Changing a nanobody against a bacterial CBS-domain protein

The target is a bacterial cytosolic protein with multiple CBS domains, possibly shown here as just one of its domains: MGETINDQVAKHIEIRNNQIVVEVTPQLTNQFGTLSKSVTVAIIEETIKSVMRKHKKLEVMIESLNIFYIRTVQIESEVEVLYTILDMGRNFAKVEVSMESAKQPVAKALIMCQLLDH

The starting nanobody, numbered sequentially along its chain, is: QVKLEESGGGSVQTGGSLRLTCAASGRTDDIFLSGWFRQAPGKEREFVSGIFWSGVVIGYADSVKGRFTISRDNAKNTVDLQMNSLKPEDTAIYYCAAKELLSIRLRESGFEYWGQGTQVTVSS

Here is the predicted structure of the unmutated complex.
């Protein structure tokens, strides 16, 4: 796929920081013993809010979250959450989140944030 | 850095209610996740409930689901645990815990900051 080449050539400032590790315990799973989709969304949203507050000193509101679920994750697995700020203006941020387990893709999300005034 | 102090423990009869409060002070803006653990005599400290610092609940231990409610008050820097329909099995020292690292492990080893604990005793 030409995505990787385009990412390099697009001259975006791609910020890939802090891998977040999630241990999948029973509290995070659905009735089938796999990581719950609602918990997955919560993890993504809370990660973005925390990252923006801690590293950019910005409060944000999630305006949209488009998520693509690729693979289920069983209890006792670990999930790595990777984020990239794709674009950032005065009032908005576009963030991509990739989730992986054992180097296999689990989910990918594109998030649009509204940056709140301070 | 972060200091945690529990309050609201005490004695109650089976079927009663108690509300625990954890007050956080210090560098509270760095907190990512907070929660409650408990330890009964002779047992290991176990996870009870967790909440993101934003106020979004992450989960409950199966033994307390439907009876306990965790919540956060943004204005007060507190994390509360409302405990209803209490049973003798809920007797334990309850500990408030918090972490600032962006990892999610709902085990004792996954939390960095701890209160000194508050006793809850439920009599028959």
């Amino acid at each position: 796929m030409g995505e990787t080449i385009n990412d390099q050539v697009a001259k975006h400032i791609e910020i890939r920081n802090n891998q977040i590790v999630v241990e999948v315990t029973p509290q995070l799973t659905n009735q089938f013993g796999t990581l719950s989709k609602s918990v997955t969304v919560a993890i993504i949203e809370e990660t973005i809010k925390s990252v923006m507050r801690k590293h950019k000193k910005l409060e944000v509101m999630i305006e949209s979250l488009n998520i693509f679920y690729i693979r289920t994750v069983q209890i006792e697995s670990e999930v790595e959450v990777l984020y990239t700020i794709l674009d950032m203006g005065r009032n908005f941020a576009k963030v991509e989140v990739s989730m992986e387990s054992a180097k296999q893709p689990v989910a990918k999300a594109l998030i649009m944030c509204q940056l709140l005034d301070h | 850095q972060v200091k945690l102090e529990e309050s609201g423990g005490g004695s109650v009869q089976t079927g009663g209610s108690l509300r625990l409060t954890c007050a956080a002070s210090g560098r509270t803006d760095d907190i990512f996740l907070s929660g409650w653990f408990r330890q009964a005599p002779g047992k290991e400290r176990e996870f009870v409930s967790g909440i993101f610092w934003s106020g979004v609940v992450i989960g409950y231990a199966d033994s307390v689901k439907g009876r306990f409610t965790i919540s956060r008050d943004n204005a007060k820097n507190t994390v509360d645990l409302q405990m209803n329909s209490l049973k003798p099995e809920d007797t334990a020292i309850y500990y408030c815990a918090a972490k600032e690292l962006l990892s999610i492990r709902l085990r004792e080893s996954g939390f960095e900051y701890w209160g000194q604990g508050t006793q809850v005793t439920v009599s028959s």

All structures and effects on binding here are computer predictions, not measurements.

Q: The starting design is our first reference. Its F52, in CDR2, rests against target E46, and its L102, in CDR3, against target I20. What happens with F52L and L102Y together?

A: The pair is predicted to be severely damaging. The variant has no reliable placement on the target, so there are no new contacts to read. Losing one ring or making room for another could be the trouble, but this round cannot separate them.

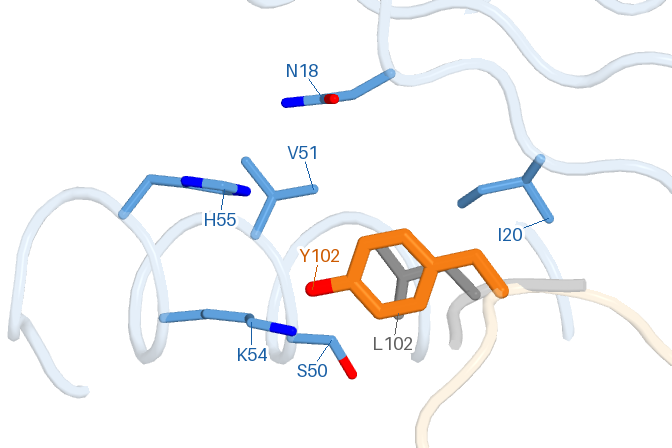
L102Y is shown near target I20, S50, V51 and K54, with the old side chain gray, the new one orange and target residues blue. These views use one predicted model apiece and draw its polar contacts as dashes; the discussion ignores those that don't recur across predictions.

Q: Binder D29, in CDR1, only grazes R53 on a target helix. What does D29Y do?

A: It is predicted to be strongly advantageous and becomes the reference. Y29 lies against target R53 and forms a backbone hydrogen bond with it. Elsewhere, binder W53 now leans on the same arginine, and binder S103 touches target V21 and hydrogen-bonds to its backbone. The gain may come from the loops settling better overall, rather than from the ring alone.

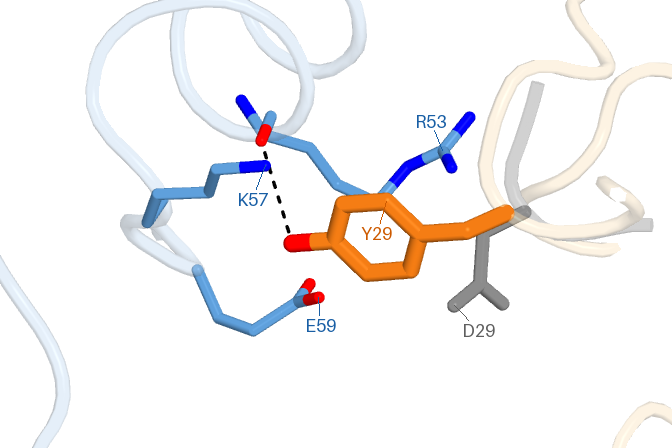
D29Y is shown with target R53, K57 and E59.

Q: Binder W53, in CDR2, leans on target R53. Binder I104, in CDR3, pairs its backbone with V21 and E23 of a target strand, while its side chain touches V22 and I43. How do W53R and I104V fare together?

A: Heavy damage is predicted, and no trustworthy complex emerges. One change puts a positive charge beside another and the other shortens a hydrophobic side chain, so either is a suspect.

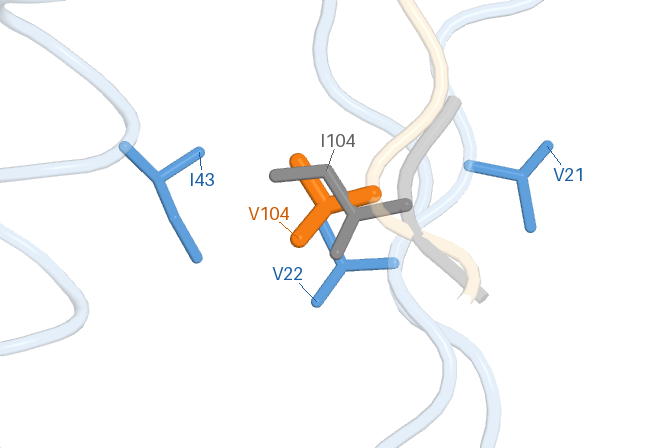
I104V is shown with target V21, V22 and I43.

Q: What about I104V alone, at that same contact with target V21, V22, E23 and I43?

A: This too is predicted to be very damaging. V104 keeps the backbone pairing and the V22 contact but no longer reaches I43. Binder Y29 also stops packing against target R53, and S103 loses its hydrogen bond to target V21. Valine is one carbon smaller and probably fills the space between strand and helix less well.

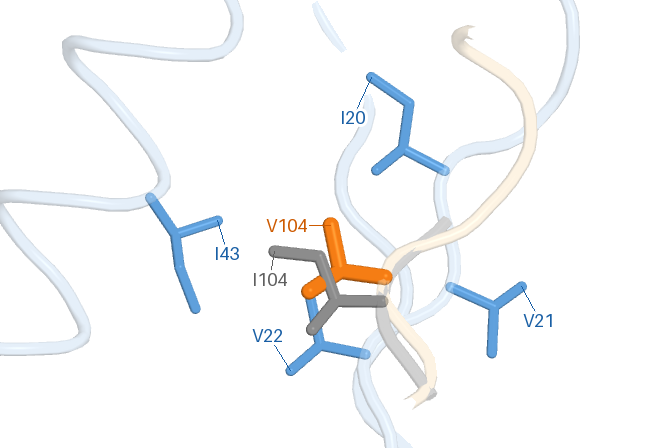
I104V is shown among target I20, V21, V22 and I43.

Q: Binder E100, in CDR3, makes a backbone hydrogen bond to target K54. What follows from E100Y?

A: The change is predicted to be highly damaging. Y100 keeps that bond, while binder S103 loses its hold on target V21. These contacts do not clearly explain so large a drop. One possibility is that a negative charge near K54 helps in a way tyrosine cannot.

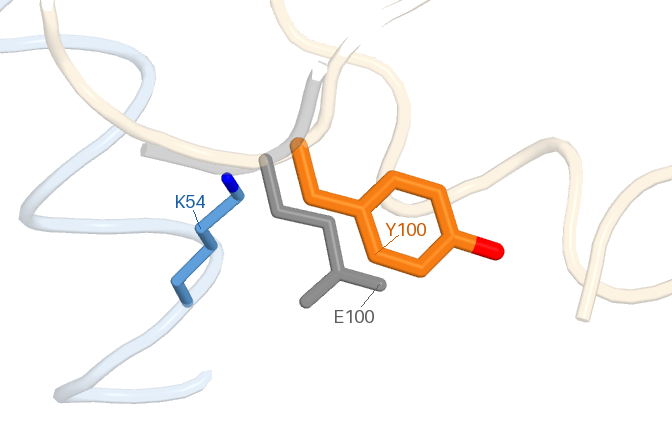
E100Y is shown beside target K54.

Q: Binder L102 sits against target I20. What if L102P is made?

A: Proline is predicted to be tolerated, and the reference stays. P102 only brushes I20, binder S103 lets go of target V21, and binder E100 trades its backbone bond to target K54 for a salt bridge. Either the salt bridge compensates or the lost contacts matter little. Losing the S103 contacts is therefore unlikely to be the whole story for E100Y.

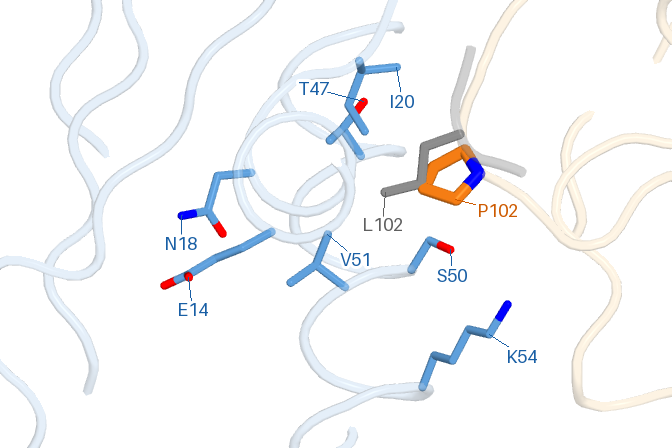
L102P is shown with target I20, T47, S50, V51 and K54.

Q: Now combine L102P and I104V, replacing the leucine on target I20 and the isoleucine on V22 and I43. What is the result?

A: The combination is predicted to be damaging, though less so than I104V alone. P102 now touches target K11, E14 and I15 and pairs with the V21 backbone. V104 keeps its strand pairing and reaches both V22 and I43. Binder L101 meets target I20, E100 again switches to a salt bridge, and S103 again releases V21. The rearranged loop may partly make up for valine, but touching I43 is evidently not enough.

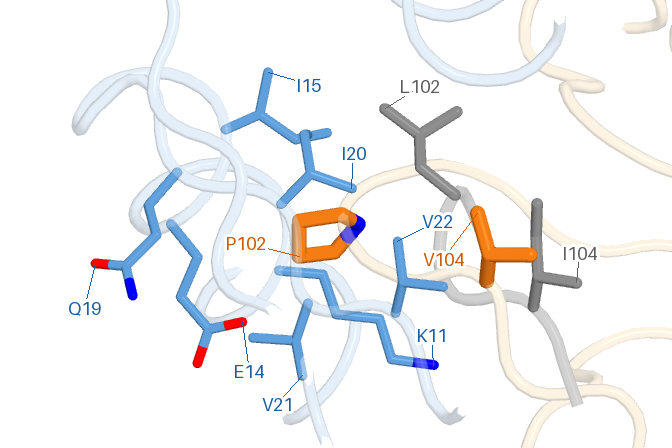
L102P and I104V are shown with target K11, E14, I15, I20, V21 and V22.

Q: Binder F52 lies against target E46, an acidic helix residue. How does F52R fare?

A: It is predicted to be severely damaging, and the model cannot place the variant with confidence. Arginine could in principle pair with glutamate, but a glutamate also has a carbon stem that a ring can cover. This site probably needs the shape and nonpolar surface of phenylalanine more than an opposite charge.

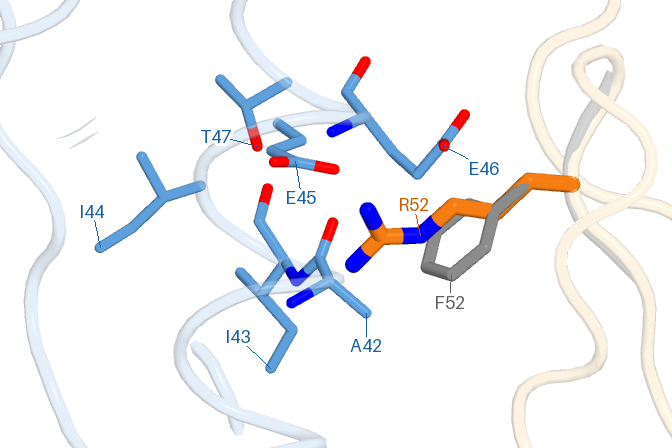
F52R, overlaid on the reference pose, is shown with target A42, I43, E45 and E46.

Q: Binder I104 pairs with the backbone of target V21 and E23 and touches V22 and I43. What does I104P do?

A: The prediction is again one of major damage, with no dependable binding position. Proline lacks the backbone NH used in strand pairing and cannot reach as isoleucine does, so it probably compromises both jobs of this residue.

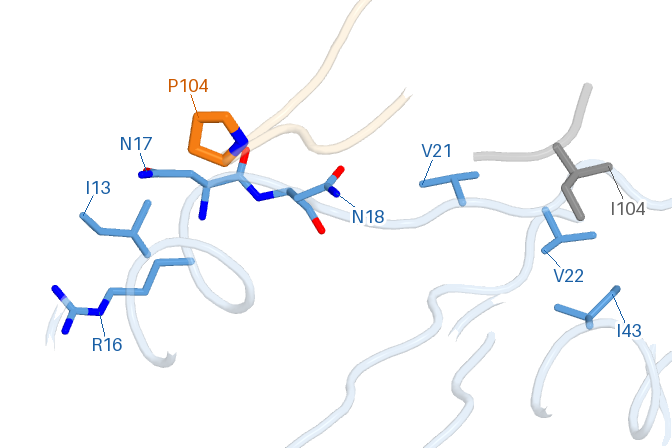
I104P, overlaid on the reference pose, is shown with target V21, V22 and I43.

Q: Take binder F52, on target E46, and binder L102, on target I20. What comes of F52Y with L102R?

A: Together they are predicted to be very damaging, and no convincing complex forms in the model. The added hydroxyl may not fit at 52, or arginine may sit badly near target I20 and K54. Every variant that replaces F52 has fared poorly, but only F52R tests that position alone.

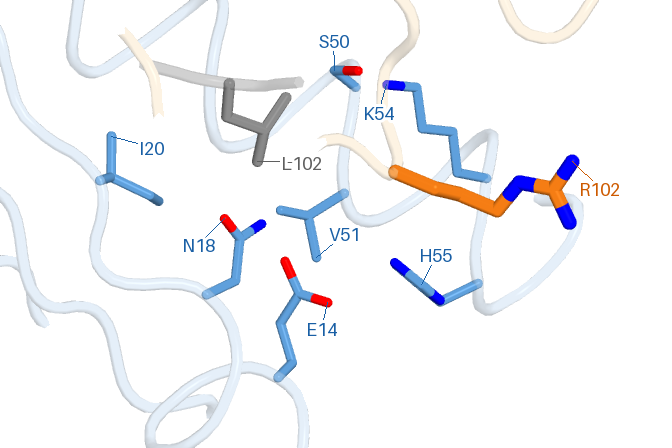
L102R, overlaid on the reference pose, is shown with target E14, I20, V51 and K54.

Q: Binder W53 leans on target R53, while binder L101, in CDR3, has no lasting contact with the target. What happens with W53R and L101G?

A: This pair is predicted to be strongly advantageous, and both changes enter the reference, joining Y29. Binder R53 packs against target R53 despite their like charges. G101 just skims target K54, and binder D30 now rests on that lysine. Arginines can stack their flat ends, and glycine may let CDR3 settle more easily, but neither change can be credited alone. The result suggests that I104V was the main problem in the earlier round with W53R.

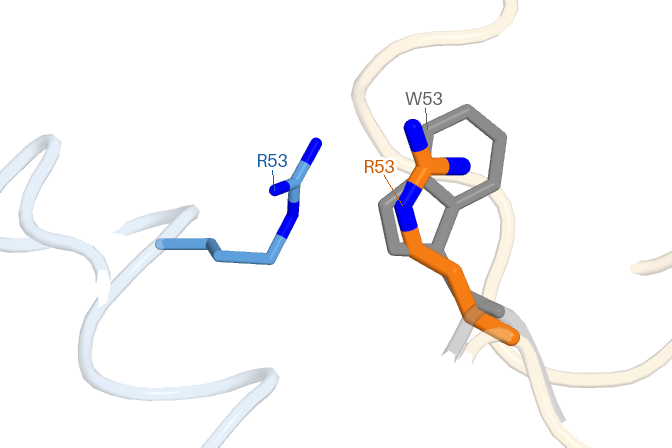
The binder change W53R is shown beside the target's R53.

Q: In CDR1, Y29 packs against target R53 and makes a backbone hydrogen bond to it, while F32 covers target E46 and S50. What about Y29E with F32Y?

A: The pair is predicted to be tolerated and is not carried forward. E29 keeps the backbone bond but loses the packing, and Y32 covers the same residues as before. In this setting a ring at 29 seems dispensable, and 32 appears to have room for a hydroxyl, although opposing effects could be cancelling.

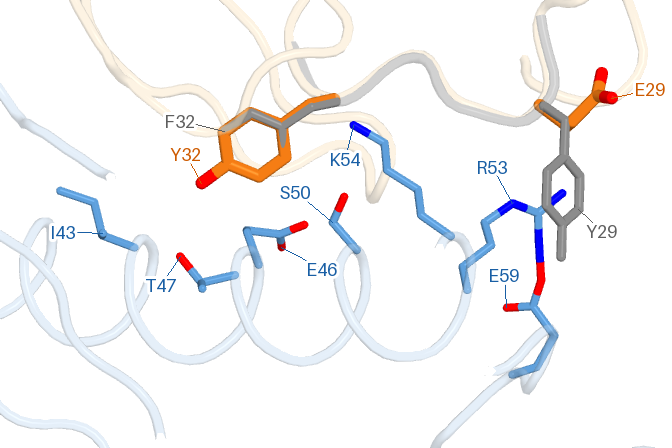
Y29E and F32Y are shown with target E46, S50, R53 and K54.

Q: Binder L102 touches target I20. Binder R105, also in CDR3, lies across target V21 and E23 and forms a salt bridge with E78. How do L102N and R105L fare?

A: They are predicted to be damaging. N102 stays on I20 and adds hydrogen bonds to target S50 and K54, while L105 retains only the E23 contact. Losing the salt bridge beside this acidic patch is a plausible cause, though asparagine may share the blame. New hydrogen bonds do not guarantee a better design.

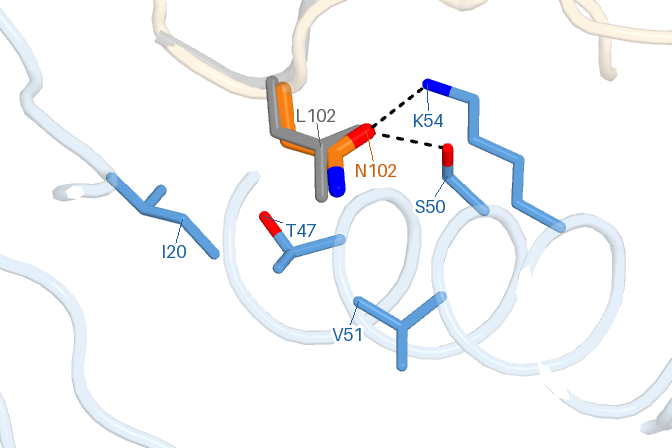
L102N is shown with target I20, S50, V51 and K54.

Q: Binder I58, in CDR2, rests on L28 in a target helix. What does I58L do?

A: The swap is predicted to be tolerated, leaving the reference as it is. L58 touches the same leucine, which suggests that this contact needs a hydrophobic partner but is not particular about its branching.

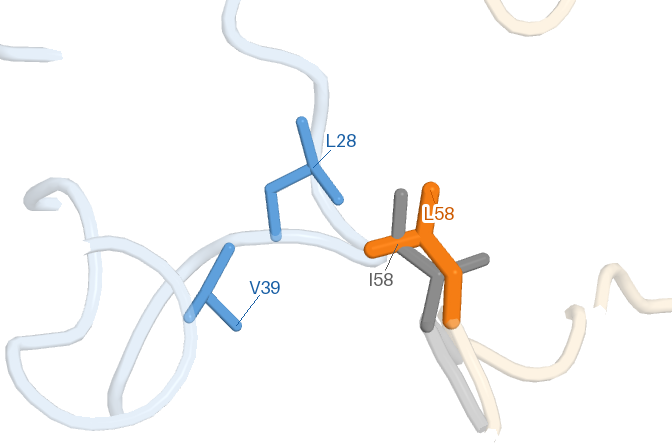
I58L is shown with target L28 and V39.

Q: Binder F32 covers target E46 and S50. Binder S103, in CDR3, touches target V21 and hydrogen-bonds to the backbone of Q19 and V21. What follows from F32I and S103G?

A: This round is predicted to be highly damaging. I32 reaches E46 but not S50, and G103 hardly meets Q19 or V21. The neighbors shift too: binder F52 moves from target E46 to A42, binder R53 moves from target R53 to E46, and S54 loses its hydrogen bond to E46. Binder D30 gains a salt bridge with target R53. The smaller side chains probably unsettle the fit on both helix and strand, in unknown proportions.

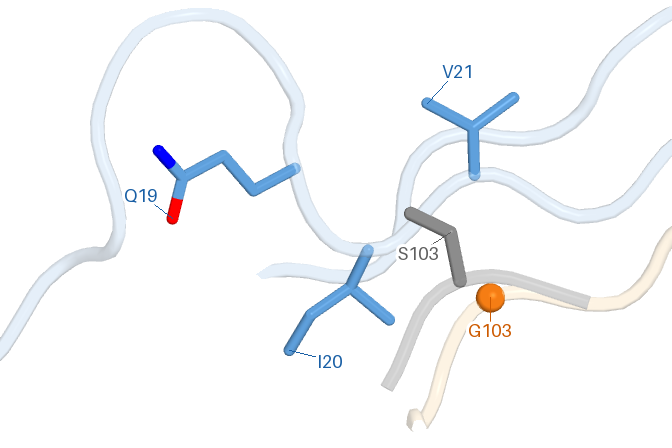
S103G is shown with target Q19, I20 and V21.

Q: Binder S54, in CDR2, hydrogen-bonds to target E46. What happens with S54D?

A: Aspartate is predicted to be tolerated, and the reference keeps its serine. D54 sits near the like charge of E46 but forms a salt bridge with target K49, while binder Y29 loses its backbone bond to target R53. The gain and the costs may roughly cancel.

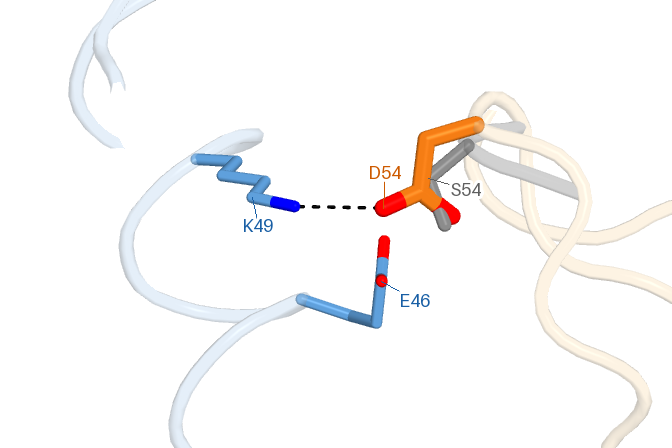
S54D is shown with target E46 and K49.

The best design overall carries D29Y, W53R and L101G. Its modelled interface is confident, and it is predicted to bind far better than the start: QVKLEESGGGSVQTGGSLRLTCAASGRTYDIFLSGWFRQAPGKEREFVSGIFRSGVVIGYADSVKGRFTISRDNAKNTVDLQMNSLKPEDTAIYYCAAKEGLSIRLRESGFEYWGQGTQVTVSS

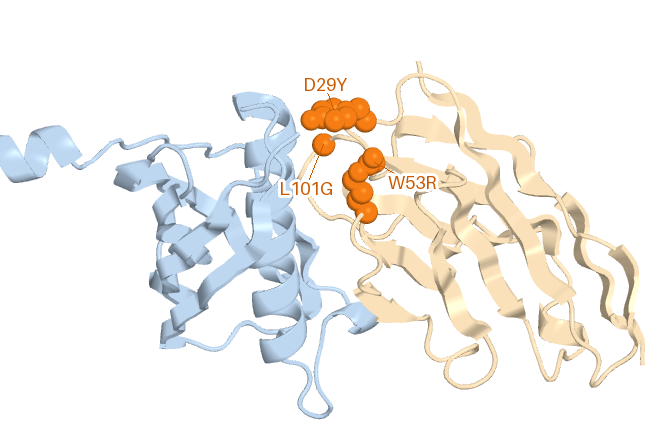
The final complex is shown with the target pale blue, the binder pale orange and the side chains that differ from the start as orange spheres.

What does this target want from a binder? Along its V21 to E23 strand, the predictions favor a paired CDR3 backbone with isoleucine at 104 reaching V22 and I43. On less direct evidence, they favor serine at 103 and arginine at 105 facing target E78. Binder R107 on target E23, and F47 and L106 near target Q27 and L28, also contribute contacts but are untested.

Along the helix from target E46 to K54, the predictions favor phenylalanine at binder 52, an aromatic ring at 32 and glutamate at 100. Tyrosine improves on aspartate at 29, though glutamate is later accepted alongside Y32, and arginine at 53 is favored together with glycine at 101. There is some freedom elsewhere: leucine or proline at 102, isoleucine or leucine at 58, and serine or aspartate at 54.

The predictions argue against valine or proline at 104, tyrosine at 100, and giving up the ring at 52 for a charge that only looks complementary.